User: What chemical problem does this site on VapC, the tRNA(fMet)-specific endonuclease from Armatimonas, pose for a nanobody?

Target: MDTNIVRAILAGEPTVAQNVLATPAENLFLSAVAVEEMTRGRLAELNDAREGKSKVGITLAYEWFLETLHLVHRFQILNYTDADEAQFKQFPASVKRIGRQDCRIAAQALNHGIVVVTRNTTHFSQVPGLLCEDWTLLHEPE

Starting nanobody: QVQLQESGGGLVQAGGSLRLSCAASGNIFSRYSAGWYRQAPGKEREFVAAITTSGSASYADSVKGRFTISRDNAKNTVYLQMNSLKPEDTAVYYCASAAQYYWGQGTQVTVSS

The two are predicted to dock like this:
């Protein structure tokens, strides 16, 4: 889906993990934009570890980087298309103030008619016609 | 599907000890890093400890010298030995693996003064 759901899973959100496990795999997507953001985050952690700025040692930082790459391959990934870029360009400047990469995720979700799962519902709710949910809140599947 | 299950939580007096265990299905601890995180009421989840597949451990400053993470790959289990417990250690403790992709349900640790 978007960067926030995968980051929440990686950042220790047990409720998100439960909701992911309860969702059929064919209904879960990872945005190409989210993959970019996950990768950037792990590269930043590696830099911090190399510079002695992190409590996480360098060997653990490399393992988390590789584990993240393996994780990405377990998802259905939505490629970012020309149609998505066209939708993104149609957003007014006021909507784009939430952040260009969040808007690119929103464009993908609108084009596919899917829900954005994010912790940042304040940002995504500003996109007209977009449905978003915060899976850090308790969802009790039946 | 991979599941992690914590055990060993409970009520303990300040200065006491507890050993938390995390059992996994699917032999994931032989392949992936593992760690412990905790969340006190009204606070964000925080890193406690993590261990690489080769046994190299990292700890948060607040627990260094008191907590020890270890792994037993034959039992597919990760442990957190918690000594010299303080009321500030009161939290739900979560086991995690594979760059925080797999999570347990959590076990409550309560340290009374």
């Amino acid at each position: 889906m978007d960067t926030n759901i995968v980051r929440a899973i990686l950042a220790g959100e047990p409720t998100v993990a439960q909701n992911v496990l309860a969702t059929p795999a064919e209904n879960l997507f990872l945005s190409a934009v989210a993959v970019e953001e996950m990768t950037r985050g792990r590269l930043a952690e590696l830099n911090d570890a190399r510079e002695g700025k992190s409590k996480v040692g360098i060997t653990l930082a490399y393992e988390w980087f590789l584990e993240t790459l393996h994780l990405v391959h377990r998802f259905q990934i939505l490629n970012y298309t020309d149609a998505d870029e066209a939708q993104f360009k149609q957003f007014p400047a006021s909507v784009k103030r939430i952040g260009r990469q969040d808007c690119r995720i929103a464009a993908q979700a609108l084009n596919h008619g899917i829900v954005v799962v994010t912790r940042n519902t304040t940002h995504f709710s500003q996109v007209p016609g977009l449905l978003c949910e915060d899976w850090t809140l308790l969802h009790e599947p039946e | 599907q991979v599941q992690l299950q914590e055990s060993g939580g409970g009520l303990v007096q300040a200065g006491g000890s507890l050993r938390l265990s995390c059992a996994a299905s699917g032999n994931i601890f032989s392949r992936y890093s593992a760690g412990w995180y905790r969340q006190a009421p009204g606070k964000e989840r925080e890193f406690v400890a993590a261990i690489t597949t080769s046994g190299s451990a990292s700890y948060a400053d607040s627990v260094k010298g008191r907590f020890t993470i270890s792994r037993d790959n034959a039992k597919n289990t990760v442990y957190l030995q918690m000594n010299s417990l303080k009321p500030e250690d009161t939290a739900v403790y979560y086991c995690a693996s594979a760059a925080q992709y797999y999570w347990g349900q959590g076990t409550q640790v309560t340290v009374s003064s």

Reply: The largely helical site mixes greasy side chains, such as target Leu21, Trp64 and Leu71, with charged ones, such as Glu63, Glu67 and Arg74. A binder has to cover the first kind without leaving the second buried and unpaired. Every structure and binding outcome here is a computed prediction, not a measurement. Numbering runs sequentially along each chain, not by an antibody scheme, and each trial is compared with the parent, the best design so far.

User: Does Y32R/S58L/Q100L improve binding? Binder Tyr32 touches target Glu67 and hydrogen-bonds to Arg74, Ser58 bonds to the target's Gly57 backbone, and Gln100 bonds to target Arg42 while touching Trp64.

Reply: No, predicted binding is far worse, and no reliable pose emerges. Leucine side chains cannot make those hydrogen bonds, and arginine may repel target Arg74, but no swap can be singled out.

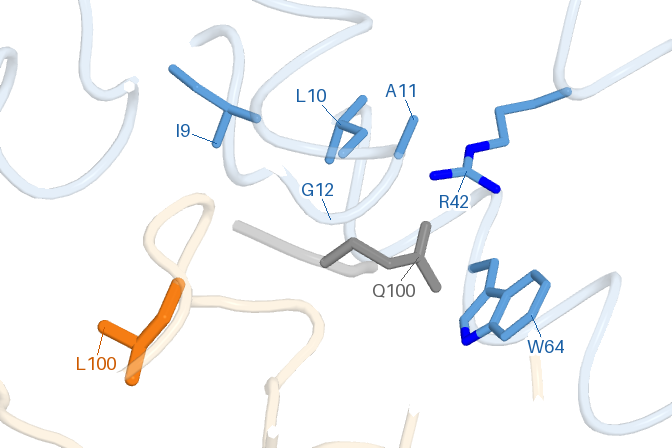
Q100L overlaid on the parent's pose near target Arg42 and Trp64, with the old side chain gray, the new one orange and target residues blue. In every panel, a dashed line is a polar contact in that particular model; some don't hold up in repeat predictions, and the text doesn't count them.

User: Claim: S33H/Q100K/Y101T and the parent bind about equally. Binder Ser33 hydrogen-bonds to target Trp64 and Glu67, Gln100 to target Arg42, and Tyr101 lies against target Leu71 and Phe75. True or false?

Reply: False; the variant is predicted to bind far worse, and its placement is uncertain. Histidine may crowd the serine's niche, lysine may repel target Arg42, and threonine offers less nonpolar surface.

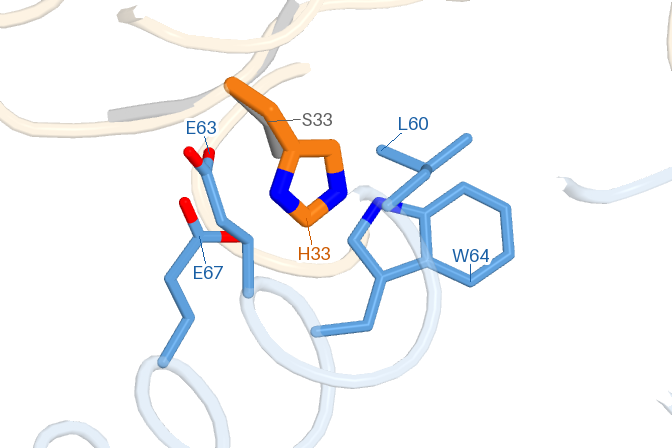
S33H overlaid on the parent's pose beside target Leu60, Glu63, Trp64 and Glu67.

User: What does A98F do to affinity? Binder Ala98, in CDR3, only grazes target Glu67.

Reply: It raises predicted affinity, and this variant becomes the parent. Phe98 rests against target Glu67, His70, Leu71 and Arg74, while binder Ala99 trades contact with target Trp64 for Thr68. The ring probably covers helix surface that a methyl group cannot reach.

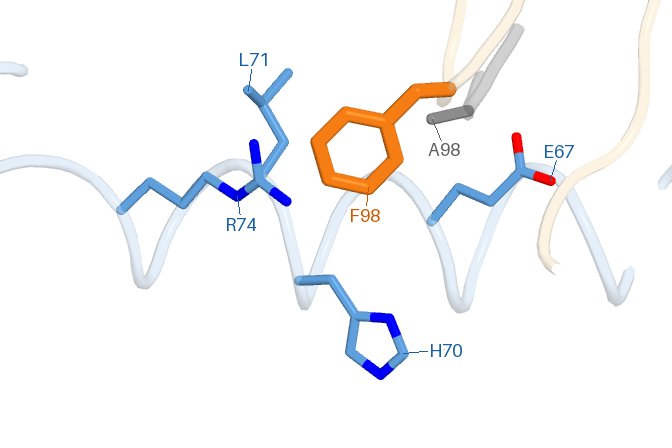
A98F among target Glu67, His70, Leu71 and Arg74.

User: I'm thinking about S56D/S58N/Q100N. Binder Ser56 brushes target Thr59, while Ser58 and Gln100 hydrogen-bond to target Gly57 and Arg42, respectively. Worth it?

Reply: Probably not; binding is predicted to fall. Asp56 gains a hydrogen bond to target Thr59, and Asn58 keeps the backbone bond while reaching target Leu60. However, the shorter Asn100 loses target Arg42 and, among other shifts, binder Arg45 loses its bond to target Gly12. The losses may outweigh the gains.

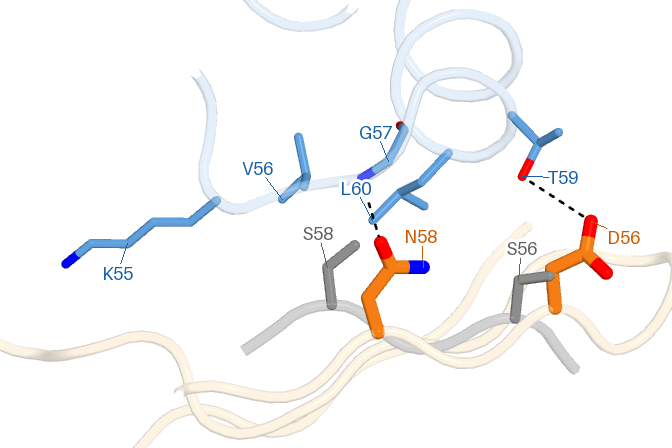
S58N and S56D near target Gly57, Thr59 and Leu60.

User: Does A99V/Q100G/Y101L improve binding? Binder Ala99 touches target Glu67 and Thr68, with a backbone hydrogen bond to the former. Gln100 bonds to target Arg42, and Tyr101 now contacts target Ile9, Val20, Leu21, Leu71 and Phe75.

Reply: Yes, predicted binding improves, making this the parent. Val99 nestles against target Trp64, Glu67 and Leu71, Gly100 skims target Ala17, and Leu101 meets target Leu21 and Leu71. The hydrogen bonds from positions 99 and 100 disappear, so a better nonpolar fit may compensate, though the credit belongs to the swaps as a set.

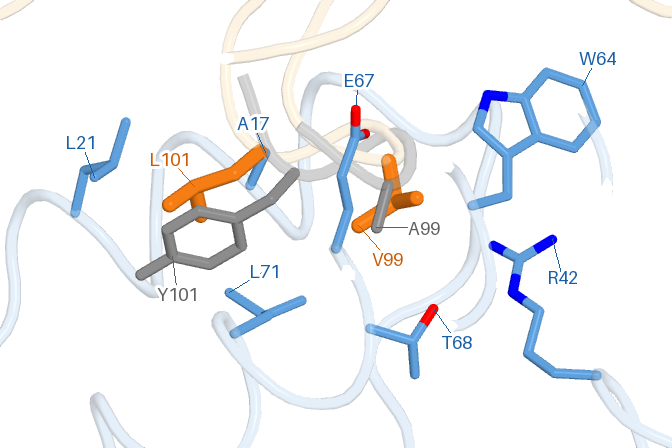
A99V and Y101L with target Leu21, Trp64, Glu67 and Leu71.

User: Claim: F98A/V99A/L101Y binds about as well as the parent. Binder Phe98, Val99 and Leu101 all touch target Leu71, along with the other partners just described. True or false?

Reply: False; computed binding is far worse. Ala98 hardly reaches target Glu67. Ala99 touches target Trp64 and bonds through its backbone to Arg42 and Glu67, while Tyr101 contacts target Leu10, Leu21, Leu71 and Phe75. These contacts apparently cannot replace the packing lost at 98 and 99.

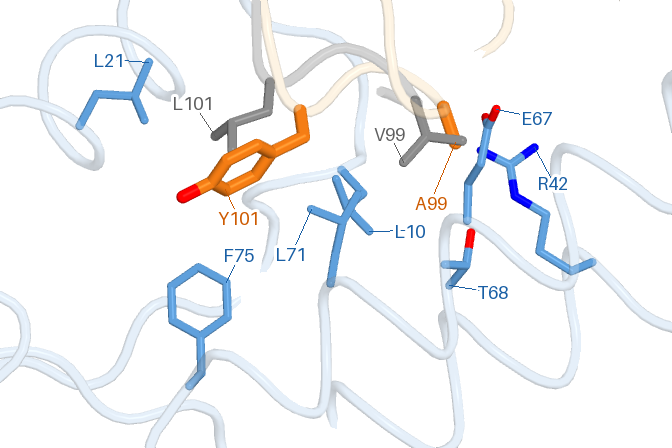
L101Y and V99A with target Leu21, Arg42, Glu67, Leu71 and Phe75.

User: What does Y59K do to affinity? Binder Tyr59, in CDR2, has only glancing contact with target Lys55.

Reply: It leaves predicted affinity about the same, so the parent stays. Lys59 is similarly marginal to target Lys55, probably too peripheral for the like charges to matter.

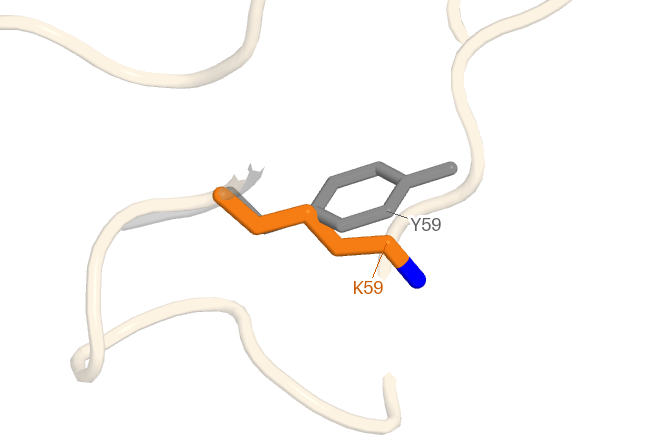
Y59K, with no target residue close enough to draw.

User: Is Y59L/F98Y/L101M worth trying? Binder Tyr59 skims target Lys55, Phe98 covers target Glu67, His70, Leu71 and Arg74, and Leu101 touches target Leu21 and Leu71.

Reply: Not for binding; no real change is expected. Leu59 remains peripheral. Tyr98 hydrogen-bonds to target His70 and the Leu71 backbone but gives up packing against Glu67, and Met101 adds target Ala17 and Val20. The extra contacts may only repay the cost of dehydrating a hydroxyl and ordering a flexible chain.

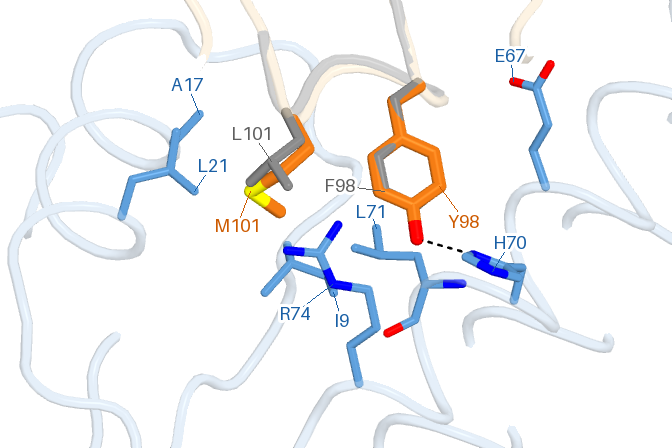
F98Y and L101M with target Ala17, Leu21, His70, Leu71 and Arg74.

User: Does S33W improve binding? Binder Ser33, in CDR1, hydrogen-bonds to target Trp64 and Glu67, and its backbone also bonds to that glutamate.

Reply: No, it makes predicted binding far worse, with no trustworthy pose to inspect. Tryptophan removes the hydroxyl and is probably too bulky to sit so close to the helix.

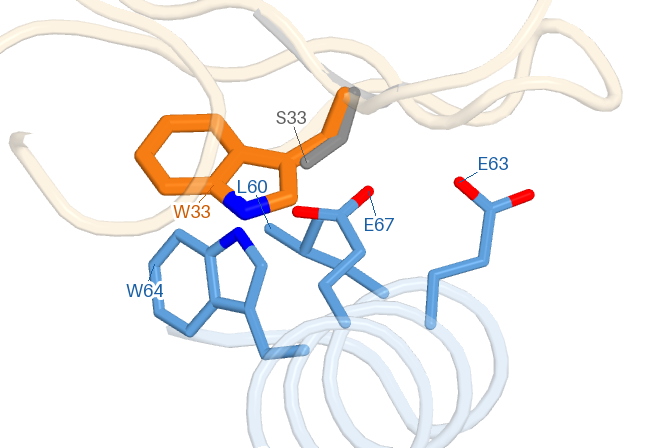
S33W overlaid on the parent's pose beside target Leu60, Glu63, Trp64 and Glu67.

User: Claim: S33T/F98M/L101N and the parent bind about equally. Binder Ser33 bonds to target Trp64 and Glu67, while Phe98 and Leu101 both lean on target Leu71 and its neighbors. True or false?

Reply: False; the variant is expected to bind far worse and cannot be placed with confidence. Losing the ring and putting a polar amide against the target's leucines are plausible causes, and threonine may contribute.

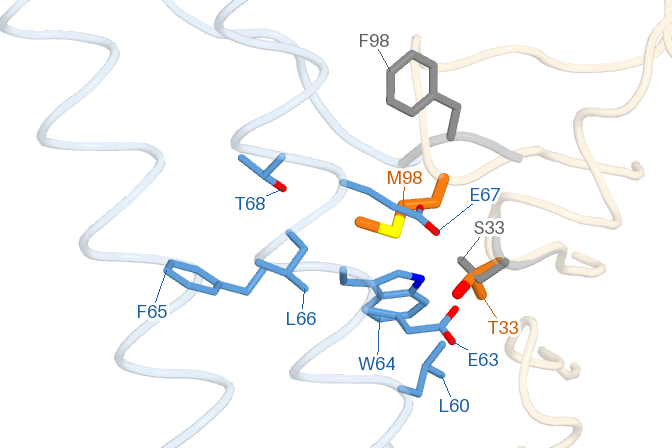
F98M and S33T overlaid on the parent's pose near target Glu63, Trp64 and Glu67.

User: What does Y32N do to affinity? In this parent, binder Tyr32 rests against target Glu67.

Reply: Modelled affinity is essentially unchanged, and the parent stays. Asn32 touches the same glutamate, suggesting that this contact needs no aromatic ring.

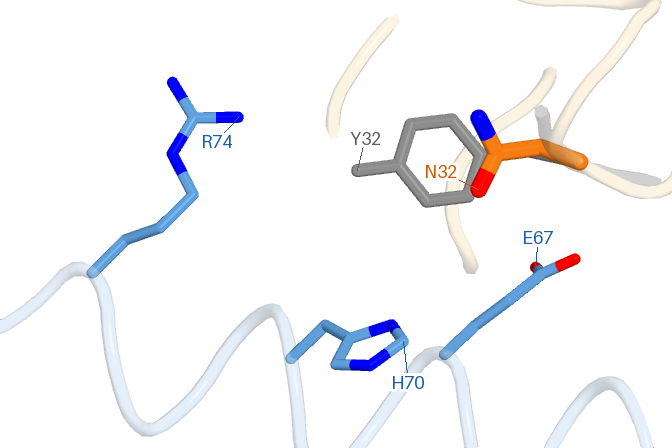
Y32N near target Glu67, His70 and Arg74.

User: I'm considering Y32W/T53I/S58G. Binder Tyr32 touches target Glu67, Thr53 hydrogen-bonds to target Glu63 through both side chain and backbone, and Ser58 bonds to target Gly57. Worth it?

Reply: Probably not; binding is predicted to fall steeply, and no dependable pose results. The swaps remove hydrogen-bonding hydroxyls from CDR2 and add bulk in CDR1, and either could be responsible.

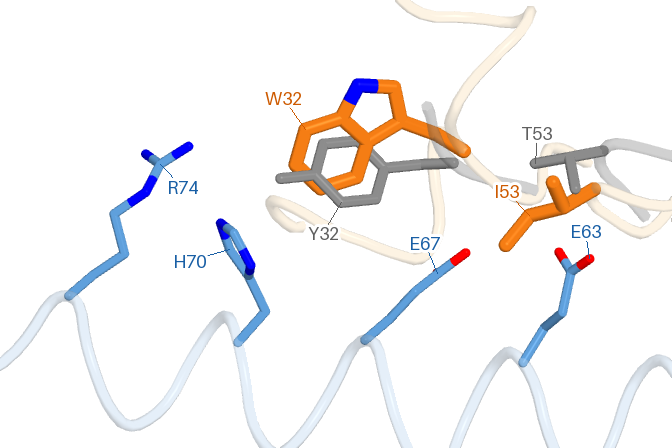
T53I and Y32W overlaid on the parent's pose near target Glu63, Glu67, His70 and Arg74.

User: Does S58T/G100P/L101F improve binding? Binder Ser58 bonds to target Gly57, Gly100 grazes target Ala17, and Leu101 meets target Leu21 and Leu71.

Reply: No, computed binding is far worse, and the new contacts are too uncertain to explain why. Proline might forbid a loop shape that glycine allows, or the larger side chains might crowd the interface.

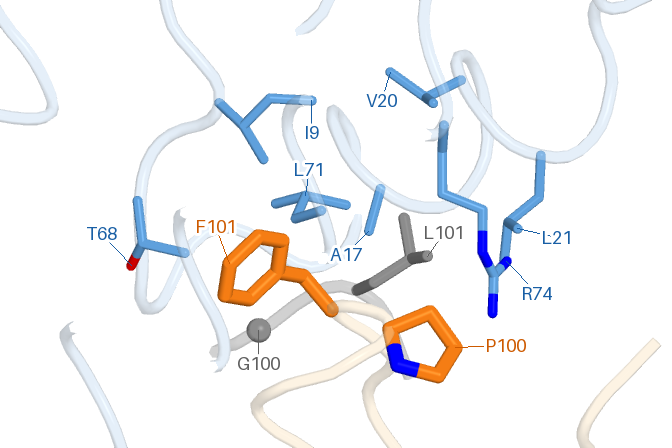
L101F and G100P overlaid on the parent's pose near target Ala17, Val20, Leu21 and Leu71.

User: Claim: S33T/V99A/L101Y matches the parent's binding. Binder Ser33 bonds to target Trp64 and Glu67, Val99 touches both plus target Leu71, and Leu101 contacts target Leu21 and Leu71. True or false?

Reply: False; it is predicted to bind worse. Thr33 keeps the serine's hydrogen bonds and adds packing, and Tyr101 adds target Phe75. Ala99 gains a backbone bond to target Glu67 but loses Trp64 and Leu71, a plausible cause of the decline. The drop is smaller than with F98A/V99A/L101Y, consistent with Phe98 helping.

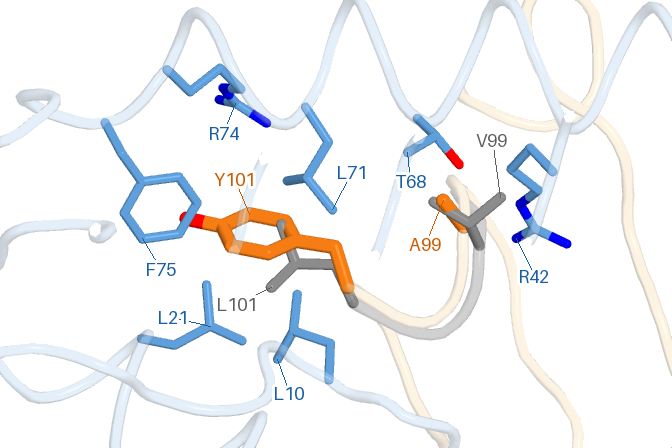
L101Y and V99A with target Leu21, Thr68, Leu71 and Phe75.

User: What does Y59F do to affinity, given that binder Tyr59 scarcely reaches target Lys55?

Reply: It leaves predicted affinity about where it is. Phe59 makes the same faint contact, so the hydroxyl appears dispensable.

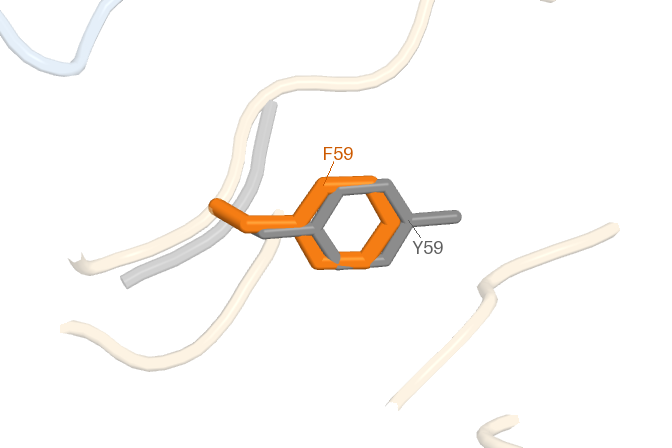
Y59F, with no target residue near enough to show.

User: Which design comes out best, and what does this target want from a binder?

Reply: The best carries A98F/A99V/Q100G/Y101L. It is predicted to bind far better than the starting nanobody, with a confidently modelled interface.

Its sequence: QVQLQESGGGLVQAGGSLRLSCAASGNIFSRYSAGWYRQAPGKEREFVAAITTSGSASYADSVKGRFTISRDNAKNTVYLQMNSLKPEDTAVYYCASFVGLYWGQGTQVTVSS

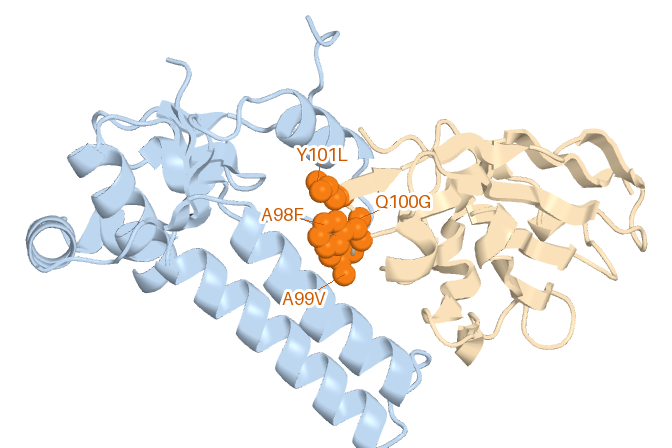
The whole final complex, with the target pale blue, the binder pale orange and side chains that differ from the start as orange spheres.

The predictions favor a nonpolar CDR3 surface around target Leu71. Binder position 98 suits an aromatic ring, with phenylalanine the one gain traced to a single swap. Val99, Gly100 and Leu101 are favored as a group, and a variant carrying Tyr98 and Met101 fares about as well. Nearby, binder Tyr102 hydrogen-bonds to target Arg74, and framework Arg45, Phe47 and Trp103 add contacts, though no trial tests these.

In the other loops, the predictions favor keeping small hydroxyl side chains: binder Ser33 for target Trp64 and Glu67, Thr53 for target Glu63, and Ser58 for the target's Gly57 backbone. The evidence for the latter two comes only from combined swaps. Binder position 59 tolerates varied side chains, and 32 accepts asparagine.

The clearest thing to avoid is a bulky ring at binder position 33. Combinations that shrink 98 or 99 to alanine, strip the CDR2 hydroxyls, or put proline at 100 or a small polar residue at 101 also lower predicted binding. Extra hydrogen bonds alone are no assurance of a predicted gain.